The target is 5'-deoxynucleotidase from Thermofilaceae, and the protein being redesigned to bind it is a 63-residue minibinder.

Target sequence: MSLWDTLEAAKWLTRTGWMMRGIPGSDAETVSQHSWEAAVIAFLIASRTKSRGVEVNPYRAATIALFHDLLEGIIGDIPRYVGSLLGEVKNDLERKALRELQVDLEVKEIIEEWLSKRSIESRIAHVADAVATYLQALRYMRNSYPRVEEIAQSMRSKAIEEAKGSVFEDITMGLILEIEKAVP

Starting binder sequence: MTKEEIKALLREYLELKGISDDDIEEALKAFMFMLKTSSYYTQNFIRNVLKEHLKEEDEDDDQ

Modelled complex:
């Protein structure tokens, strides 16, 4: 599958979790919309962390977050609960999808970094992914879609847990509080 | 037909892994929901990977 086909798929593919909670397809966030906002949030967390003297690359963190769901154009947006039960099947889906993806090696390395969580940039990207989903859930709740509350609570908890004990924990908590003030 | 084949393959896989019946039914419900909006390419990709894993489980005869 070409890069261009996967990019197109990401623009049209709505996120499964929203639609399962009653968000109509016309209002449901697409994979590309989510990935864009996750990249912005990853940049913010990483740049604020760097300004405190930590060695971290904000451009790398944002790039990892931007590309992280590109494989969903091939394997779909597998619900998180199902993914945890699939175990080795999930890993094999991702590995084979990455092999079939017709992209430069550098793009494959970015996605591999996301999958492995081996760097501080990739860990920030994972936190940003959870924060982006939390932010969108808050917007849906404010706009009369209360059934996404479980997703909001789950993603808030995931962001806190992923950041716990890290050098970016306080920055993550500060950003969550900023979001809660902006989307009451 | 392809979605029903995926459902059967996924059920068999999760049963072989010892996942509880309740967790299997919940997983199937969520996964089938995702497949409703998925492309034929995605459905074929998933089906083929599941088939390979079930074939590998059969080849591991000393389970």
């Amino acid at each position: 599958m070409s890069l261009w086909d996967t990019l197109e798929a990401a623009k049209w593919l709505t996120r499964t979790g929203w639609m399962m909670r009653g968000i109509p397809g016309s209002d449901a966030e697409t994979v590309s919309q989510h990935s864009w906002e996750a990249a912005v949030i990853a940049f913010l967390i990483a740049s604020r962390t760097k300004s405190r003297g930590v060695e971290v690359n904000p451009y790398r963190a944002a790039t990892i977050a931007l590309f992280h769901d590109l494989l969903e154009g091939i394997i779909g947006d597998i619900p998180r609960y199902v993914g945890s039960l699939l175990g080795e099947v999930k890993n094999d889906l991702e590995r084979k999808a990455l092999r079939e993806l017709q992209v430069d090696l550098e793009v494959k390395e970015i996605i591999e970094e996301w999958l492995s969580k081996r760097s501080i940039e990739s860990r920030i990207a994972h936190v940003a992914d959870a924060v982006a989903t939390y932010l969108q859930a808050l917007r849906y709740m404010r706009n009369s879609y209360p059934r996404v509350e479980e997703i909001a609570q789950s993603m808030r908890s995931k962001a806190i847990e992923e950041a716990k004990g890290s050098v970016f924990e306080d920055i993550t908590m500060g950003l969550i509080l900023e979001i809660e003030k902006a989307v009451p | 037909m392809t979605k029903e084949e995926i459902k059967a393959l996924l059920r068999e896989y999760l049963e072989l892994k010892g996942i509880s019946d309740d967790d299997i039914e919940e997983a199937l419900k969520a996964f089938m929901f995702m497949l409703k909006t998925s492309s034929y390419y995605t459905q074929n990709f998933i089906r083929n990977v599941l088939k390979e894993h079930l074939k590998e489980e059969d080849e591991d005869d000393d389970q």

Every structure described here is a computer model, and every binding outcome is a prediction computed from such models, not a laboratory measurement.

Trial 1 combines I19F + D23Q + T37Q in the binder. I19 sits in a loop and packs against the target's L85. D23, on helix 2, hydrogen-bonds to the target's Y81, while T37, near the end of the same helix, only grazes M19. Of the two, the incumbent and the variant, the better predicted binder is the variant, so all three substitutions carry forward. F19 still packs on L85, and Q23 gives up the hydrogen bond for a light touch on Y81 and L85. Q37 gains a hydrogen bond to the target's T14, perhaps because its longer polar side chain reaches farther than threonine's. The three changes came together, so the gain can't be pinned on any one of them.

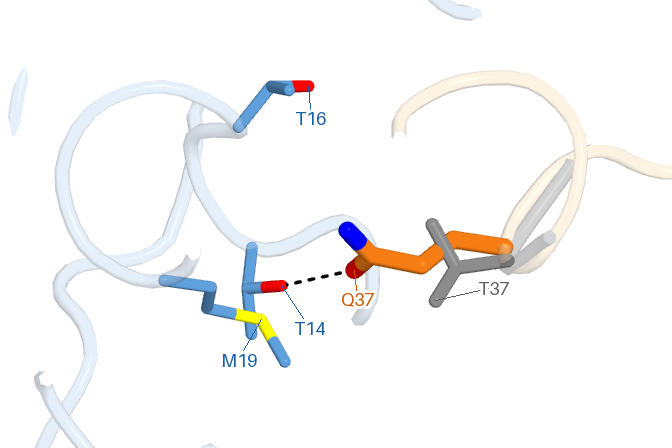
T37Q on the binder, with the old side chain in gray, the new one in orange and target residues T14, T16 and M19 in blue. Only one of the repeated predictions is pictured each time, with dashes for its possible hydrogen bonds; the description keeps to bonds found in a majority of the models.

Trial 2 tries L10M + F19L + F45M. L10, on helix 1, lies lightly against the target's L86, and F19 packs on L85. F45, on helix 3, sits among the target's I74, I75, L93, K96, A97 and E100. L10M + F19L + F45M makes predicted binding far weaker, and the incumbent stays. M10 packs more fully on L86 and L19 keeps L85, but M45 loses I75 and E100. A flexible, non-aromatic side chain may fill F45's site less well, though the trial doesn't isolate that change.

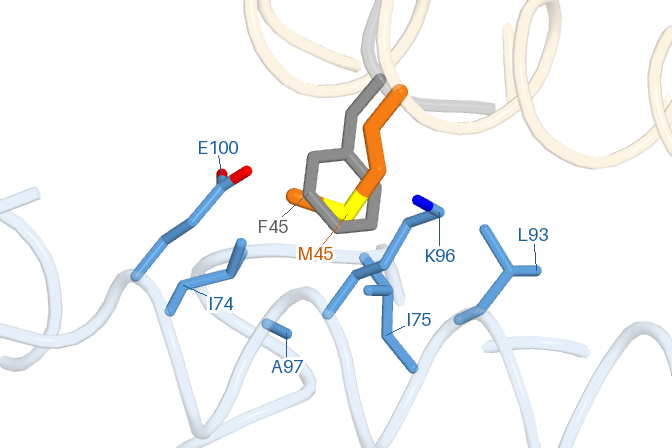
F45M on the binder, beside target residues I74, I75, L93, K96, A97 and E100.

Trial 3 pairs F33H + F45N. F33, on helix 2, packs on the target's M19 and M20; F45 has the broad set of contacts just described. F33H + F45N against the incumbent: predicted far worse, and not kept. H33 shifts to T16 and M20, while N45 is left with a single hydrogen bond to K96. Asparagine is small and polar, so it probably cannot replace the greasy contact that phenylalanine makes with I74, I75 and L93. How much H33 contributes is unknown.

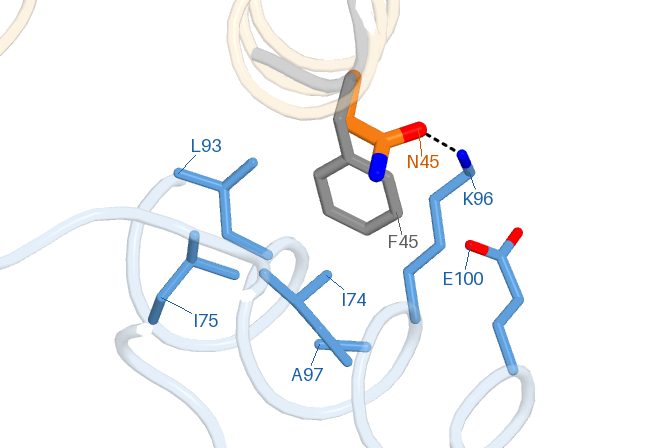
F45N on the binder, beside target residues I74, I75, L93, K96, A97 and E100.

Trial 4 makes Y13D + F45M. Y13, on helix 1, packs on the target's L86 and V89, and its side chain hydrogen-bonds to the backbone of L86. F45 is again exchanged for methionine. Of the two, the incumbent and the variant, the better predicted binder is the incumbent, by a large margin. D13 merely brushes V89, and M45 keeps only I74, K96 and A97. The binder's K17 picks up hydrogen bonds to the backbone of L85 and L86, evidently without making up the difference. A short, charged aspartate is a poor stand-in for tyrosine against a nonpolar valine, which may be part of the loss.

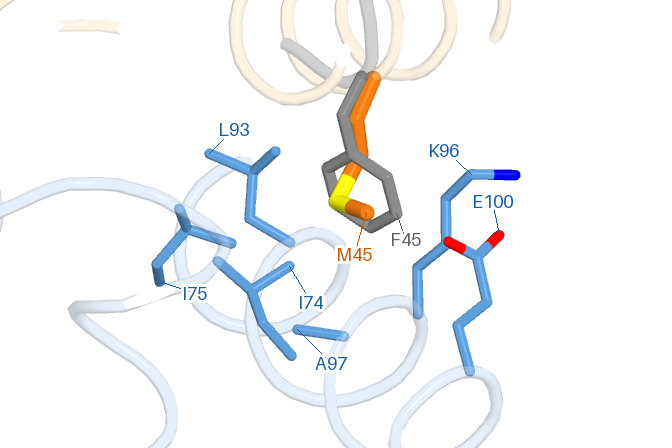
F45M on the binder, made alongside Y13D, beside target residues I74, I75, L93, K96, A97 and E100.

Trial 5 changes F31L + M34S + E52Q. On helix 2, F31 packs on the target's I78 and V82, and M34 covers G76, D77, I78 and P79. E52, on helix 3, forms a salt bridge with K96 but also sits near the like-charged D92. F31L + M34S + E52Q makes predicted binding no different, and the incumbent stays. L31 holds V82 only. S34 packs on T16 and P79 and hydrogen-bonds to the backbone of D77, while Q52 hydrogen-bonds to K96. New polar contacts may offset the lost packing here, but opposing effects could also be hidden in the total.

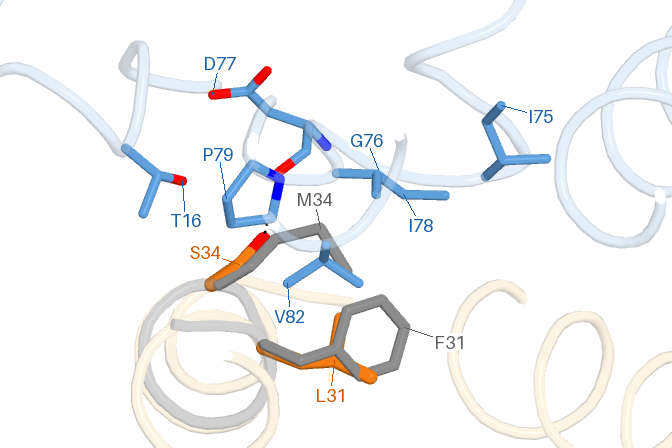
M34S and F31L on the binder, beside target residues T16, I75, G76, D77, I78, P79 and V82.

Trial 6 sets Q23F + F45M + I46L. Q23 lightly touches the target's Y81 and L85, F45 has its usual wide contact, and I46, next to it on helix 3, lies lightly against I75 and L93. Q23F + F45M + I46L against the incumbent: predicted far worse, so it is dropped. The model does not settle on a reliable placement for this variant, so there are no new contacts to interpret and no way to divide the blame.

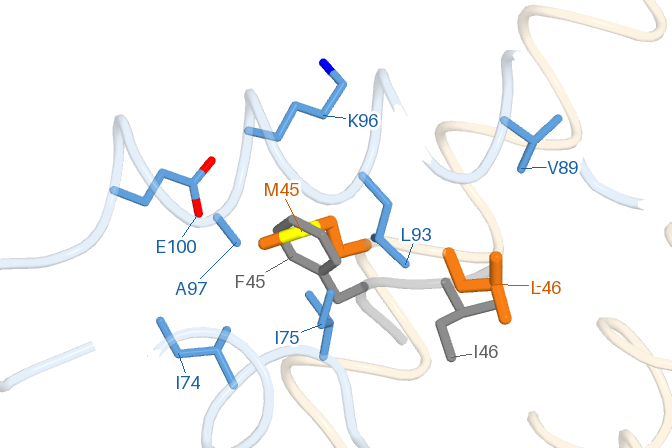
F45M and I46L on the binder, beside target residues I74, I75, V89, L93, K96, A97 and E100.

Trial 7 tests F31Y + F45W, keeping both positions aromatic. F31 packs on the target's I78 and V82, and F45 on its six-residue surroundings. Of the two, the incumbent and the variant, the better predicted binder is the incumbent, again by a wide gap. Yet Y31 keeps both its partners, and W45 keeps all six and adds a hydrogen bond to E100. Nearby, Y41 loses its own hydrogen bond to E100, and V49 trades D92 for K96. The contacts alone don't account for so large a drop; tryptophan's extra bulk is one possible cause.

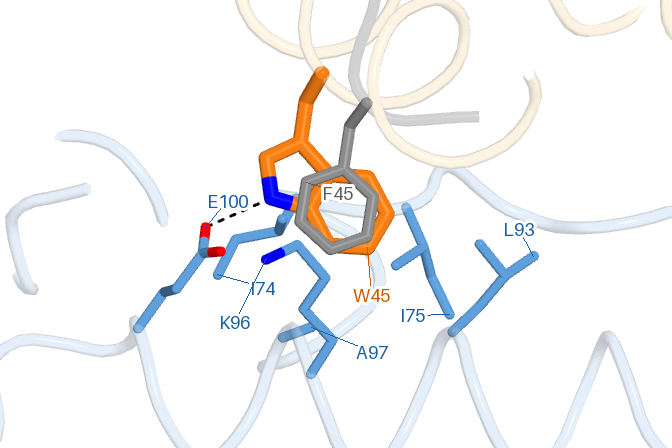
F45W on the binder, beside target residues I74, I75, L93, K96, A97 and E100.

Trial 8 applies F19V + Y41A + F45Y. F19 packs on the target's L85. Y41, on helix 3, packs on M1 and I74 and hydrogen-bonds to E100, close to where F45 packs. F19V + Y41A + F45Y makes predicted binding far weaker, and the incumbent holds. V19 still meets L85, and Y45 keeps most of the packing while hydrogen-bonding to the backbone of L93 and A97. A41 has no steady contact with the target: alanine is too small to replace tyrosine's ring and has no hydroxyl, a likely but unisolated part of the loss.

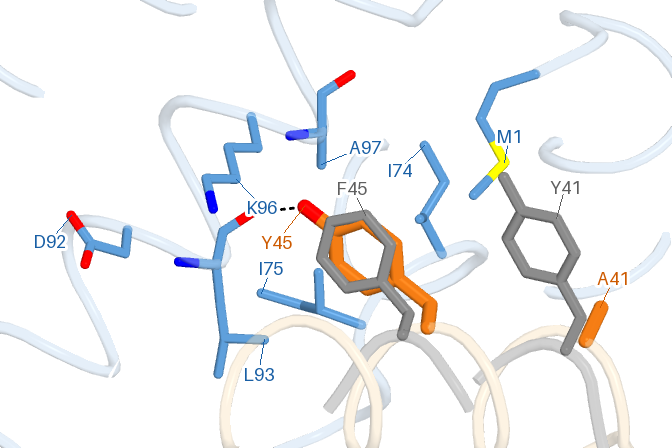
F45Y and Y41A on the binder, beside target residues M1, I74, I75, D92, L93, K96 and A97.

Trial 9 brings in Q23Y + M34Q + Y41I. Q23 barely meets the target's Y81 and L85, M34 packs across G76, D77, I78 and P79, and Y41 has both packing and its hydrogen bond to E100. Q23Y + M34Q + Y41I against the incumbent: predicted far worse, and not carried forward. No dependable arrangement of the complex emerges. Isoleucine cannot make Y41's side-chain hydrogen bond, which may matter, but the contacts of the variant are too uncertain to say more.

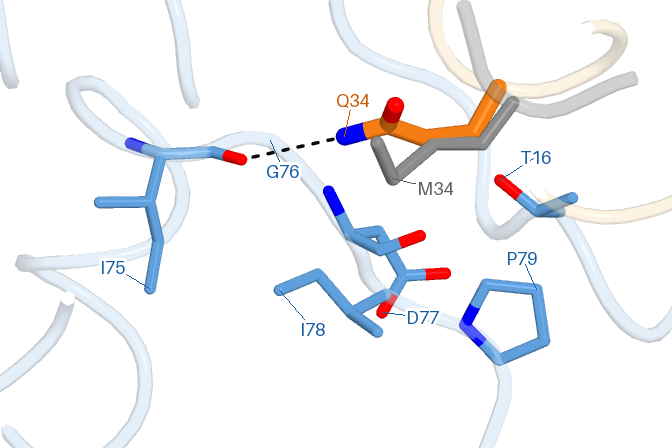
M34Q on the binder, beside target residues T16, I75, G76, D77, I78 and P79.

Trial 10 makes three changes on helix 2: E26Q + A30F + F31H. E26 packs on the target's Y81, A30 on M20 and P79, and F31 on I78 and V82. Of the two, the incumbent and the variant, the better predicted binder is the incumbent, by far. Q26 still packs on Y81, and F30 gains Y81 while keeping M20 and P79, so more contact does not mean a better prediction. H31 loses I78; histidine is more polar than phenylalanine and may suit this nonpolar patch less well.

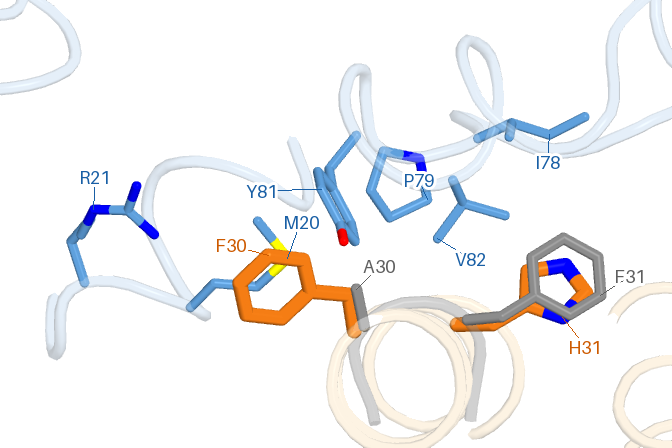
A30F and F31H on the binder, beside target residues M20, R21, I78, P79, Y81 and V82.

Trial 11 installs F19L + F45W + I46D. F19 packs on the target's L85, F45 fills its site on helix 3, and I46 touches I75 and L93 lightly. F19L + F45W + I46D makes predicted binding far weaker, so the incumbent is unchanged. The variant's position on the target can't be modelled with confidence. Placing a negative charge near I75 and L93 is plausibly unfavorable, but the other two substitutions could be just as responsible.

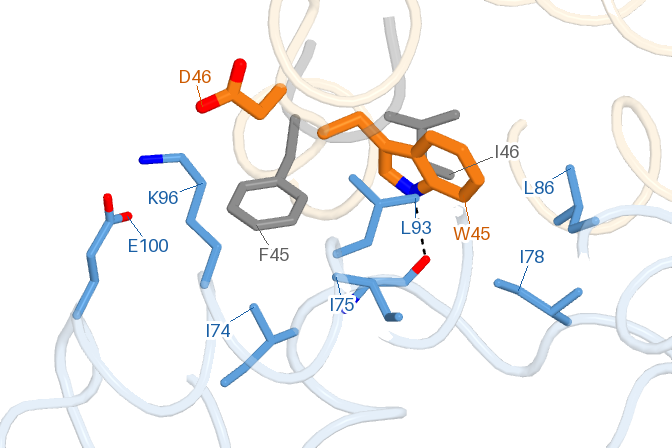
F45W and I46D on the binder, beside target residues I74, I75, I78, L86, L93, K96 and E100.

Trial 12 joins A30S + I46P. A30 packs on the target's M20 and P79, and I46 sits within helix 3, near I75 and L93. A30S + I46P against the incumbent: predicted far worse, and rejected. S30 keeps both of its contacts, and P46 even packs on I75, L93 and K96. Elsewhere, Y13 loses its hydrogen bond to the backbone of L86, and F31 loses I78. Proline tends to disrupt a helix when placed inside one, so I46P is the likelier culprit, though that is an inference.

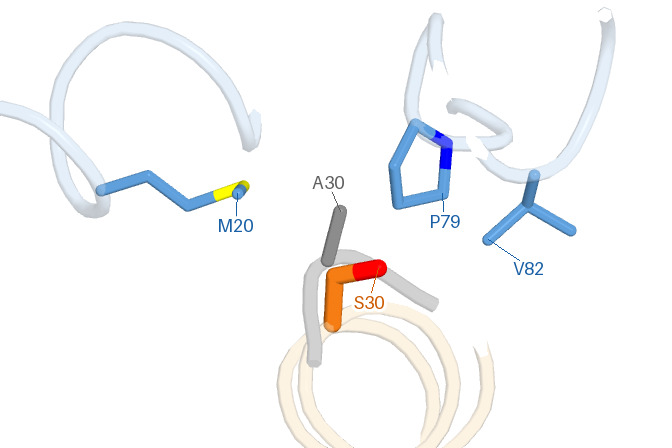
A30S on the binder, beside target residues M20, P79 and V82.

Trial 13 introduces L14I + F31K. L14, on helix 1, packs on the target's L85, and F31 on I78 and V82. Of the two, the incumbent and the variant, the better predicted binder is the incumbent, and the gap is large. The variant has no trustworthy placement. Lysine would bring a positive charge to a nonpolar patch, a plausible problem, but L14I was not tested separately.

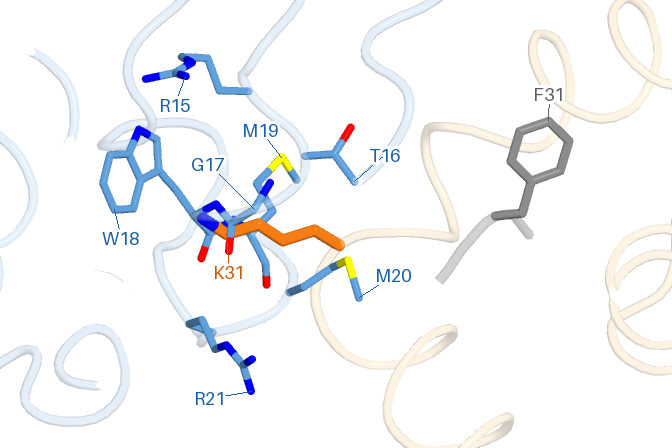
F31K on the binder, with the variant laid onto the earlier design's pose, beside target residues R15, T16, G17, W18, M19, M20 and R21.

Trial 14 takes F19L + E26D. F19 packs on the target's L85, and E26 on Y81. F19L + E26D makes predicted binding weaker, plainly though not drastically, and the incumbent stays. L19 remains on L85, but the neighboring L14 no longer packs there. D26 meets Y81 through a hydrogen bond from its backbone instead of side-chain packing, perhaps because aspartate is one carbon shorter than glutamate. Either substitution could be the cause.

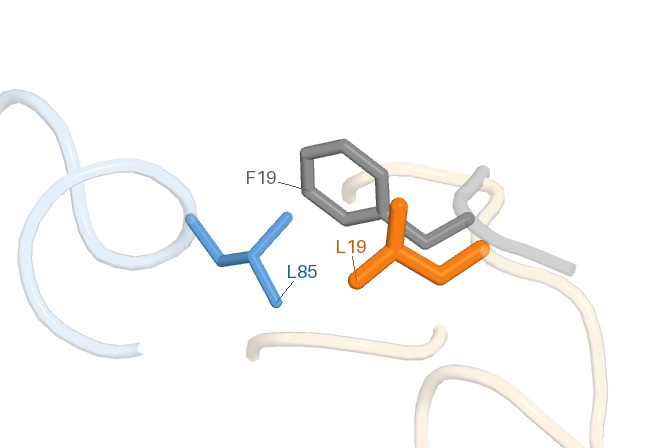
F19L on the binder, beside target residue L85.

Trial 15 pairs K29W + F31M on helix 2. K29 has no steady contact with the target, and F31 packs on I78 and V82. K29W + F31M against the incumbent: predicted better, so both substitutions join the design. W29 now packs on the target's M20, while M31 keeps V82 and lets go of I78. Y13 also loses its hydrogen bond to the backbone of L86. A large aromatic side chain meeting a methionine is a sensible source of the gain, though F31M may contribute too.

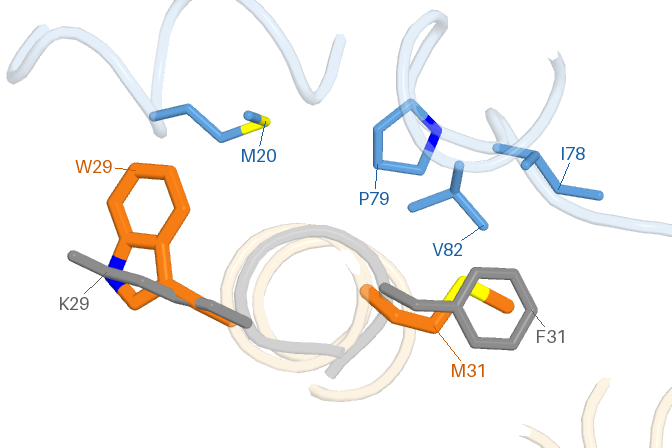
F31M and K29W on the binder, beside target residues M20, I78, P79 and V82.

Trial 16 trims helix 2 with A30G + F33L + M34V. In the new incumbent, A30 packs on the target's M20 and P79, F33 on M19 and M20, and M34 on G76, D77 and I78. Of the two, the incumbent and the variant, the better predicted binder is neither, so the incumbent stays. G30 touches its surroundings only lightly, L33 packs on T16, M19 and M20, and V34 on T16 and G76. Leucine is still nonpolar, which may be enough beside the two methionines.

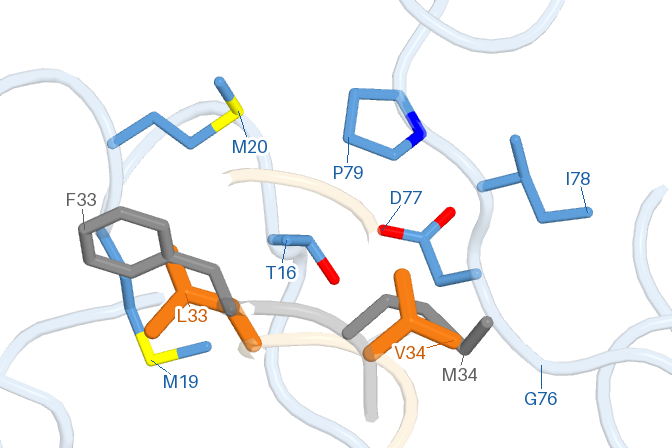
M34V and F33L on the binder, beside target residues T16, M19, M20, G76, D77, I78 and P79.

Trial 17 alters helix 3 with T42P + F45H + E52V. T42 packs on the target's I74 and I75 and hydrogen-bonds to the backbone of I74. F45 has its broad packing, and E52 its salt bridge with K96 beside the like-charged D92. T42P + F45H + E52V makes predicted binding far weaker, and the incumbent remains. The model gives no reliable placement. Proline cannot make T42's side-chain hydrogen bond, nor valine E52's salt bridge, but which loss counts most is unknown.

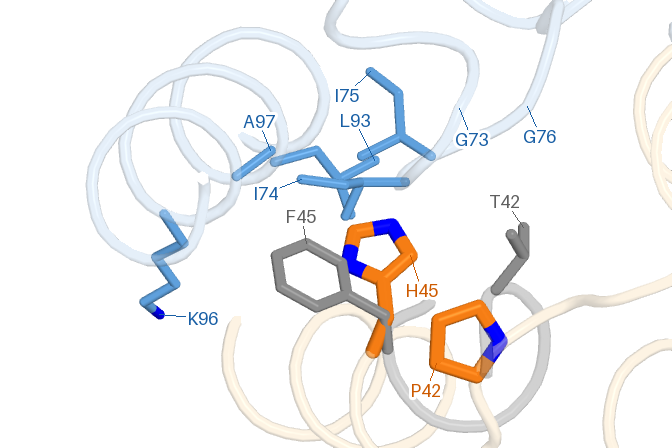
F45H and T42P on the binder, with the variant laid onto the earlier design's pose, beside target residues G73, I74, I75, G76, L93, K96 and A97.

Trial 18 tries F33L + K36R. F33 packs on the target's M19 and M20, while K36, also on helix 2, makes no steady contact. F33L + K36R against the incumbent: predicted equivalent, so nothing is carried forward. L33 keeps both methionines, and R36, like the lysine before it, stays clear of the target. Swapping one nonpolar side chain for another, and one positive charge for another, plausibly leaves little to change.

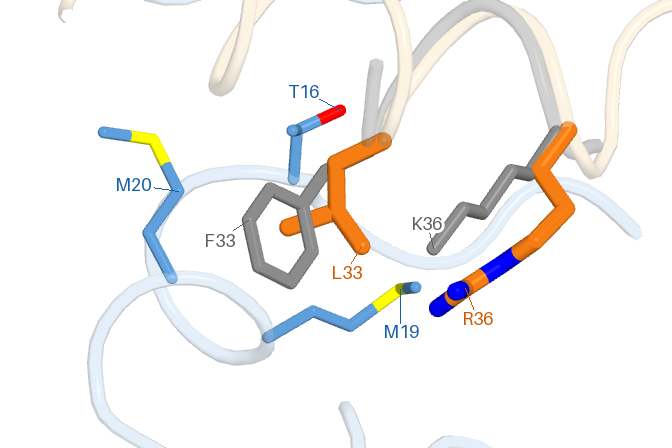
F33L and K36R on the binder, beside target residues T16, M19 and M20.

The best design overall is the incumbent from trial 15, which carries I19F, D23Q, K29W, F31M and T37Q. It is predicted to bind far better than the starting design.

Final binder sequence: MTKEEIKALLREYLELKGFSDDQIEEALWAMMFMLKQSSYYTQNFIRNVLKEHLKEEDEDDDQ

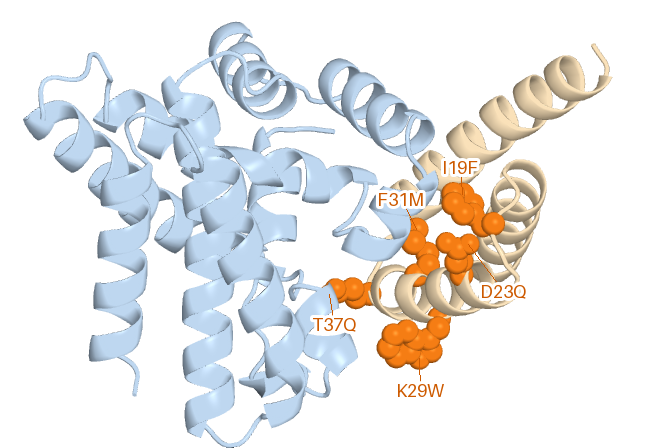
The whole final complex, with the target in pale blue, the binder in pale orange and the side chains that differ from the start as orange spheres.

Taken together, the predictions favor a binder that keeps a phenylalanine at position 45, packed among the target's I74, I75, L93, K96, A97 and E100. Methionine, asparagine, tyrosine, tryptophan and histidine all appear there in variants predicted to be far worse. Each had companions, so the pattern is strong but no single swap is proven harmful. Nearby, the safest choices are Y41, which packs on M1 and I74 and hydrogen-bonds to E100, and T42, which hydrogen-bonds to the backbone of I74. I46 is also best left alone: leucine, aspartate and proline there all came with large predicted losses, and proline is a risk inside any helix.

Helix 2 gives more freedom, provided its side chains suit a largely nonpolar surface. Position 31, near V82, accepts leucine or methionine, while tyrosine, histidine and lysine appear only in much weaker variants. Position 33 accepts leucine beside M19 and M20. Position 34 tolerates serine or valine in combinations that come out even. Tryptophan at 29, against M20, and glutamine at 37, near T14, both belong to predicted improvements, though neither was tested alone.

Toward the other end of the site, the predictions favor phenylalanine at 19 against L85, with leucine and valine found only in weaker variants, and tyrosine at 13 near V89. At 52, glutamate can pair with K96, and glutamine looks tolerable. Above all, avoid judging a substitution by contacts alone: F45W and A30F kept or added them, yet the variants carrying them were predicted to bind far less well.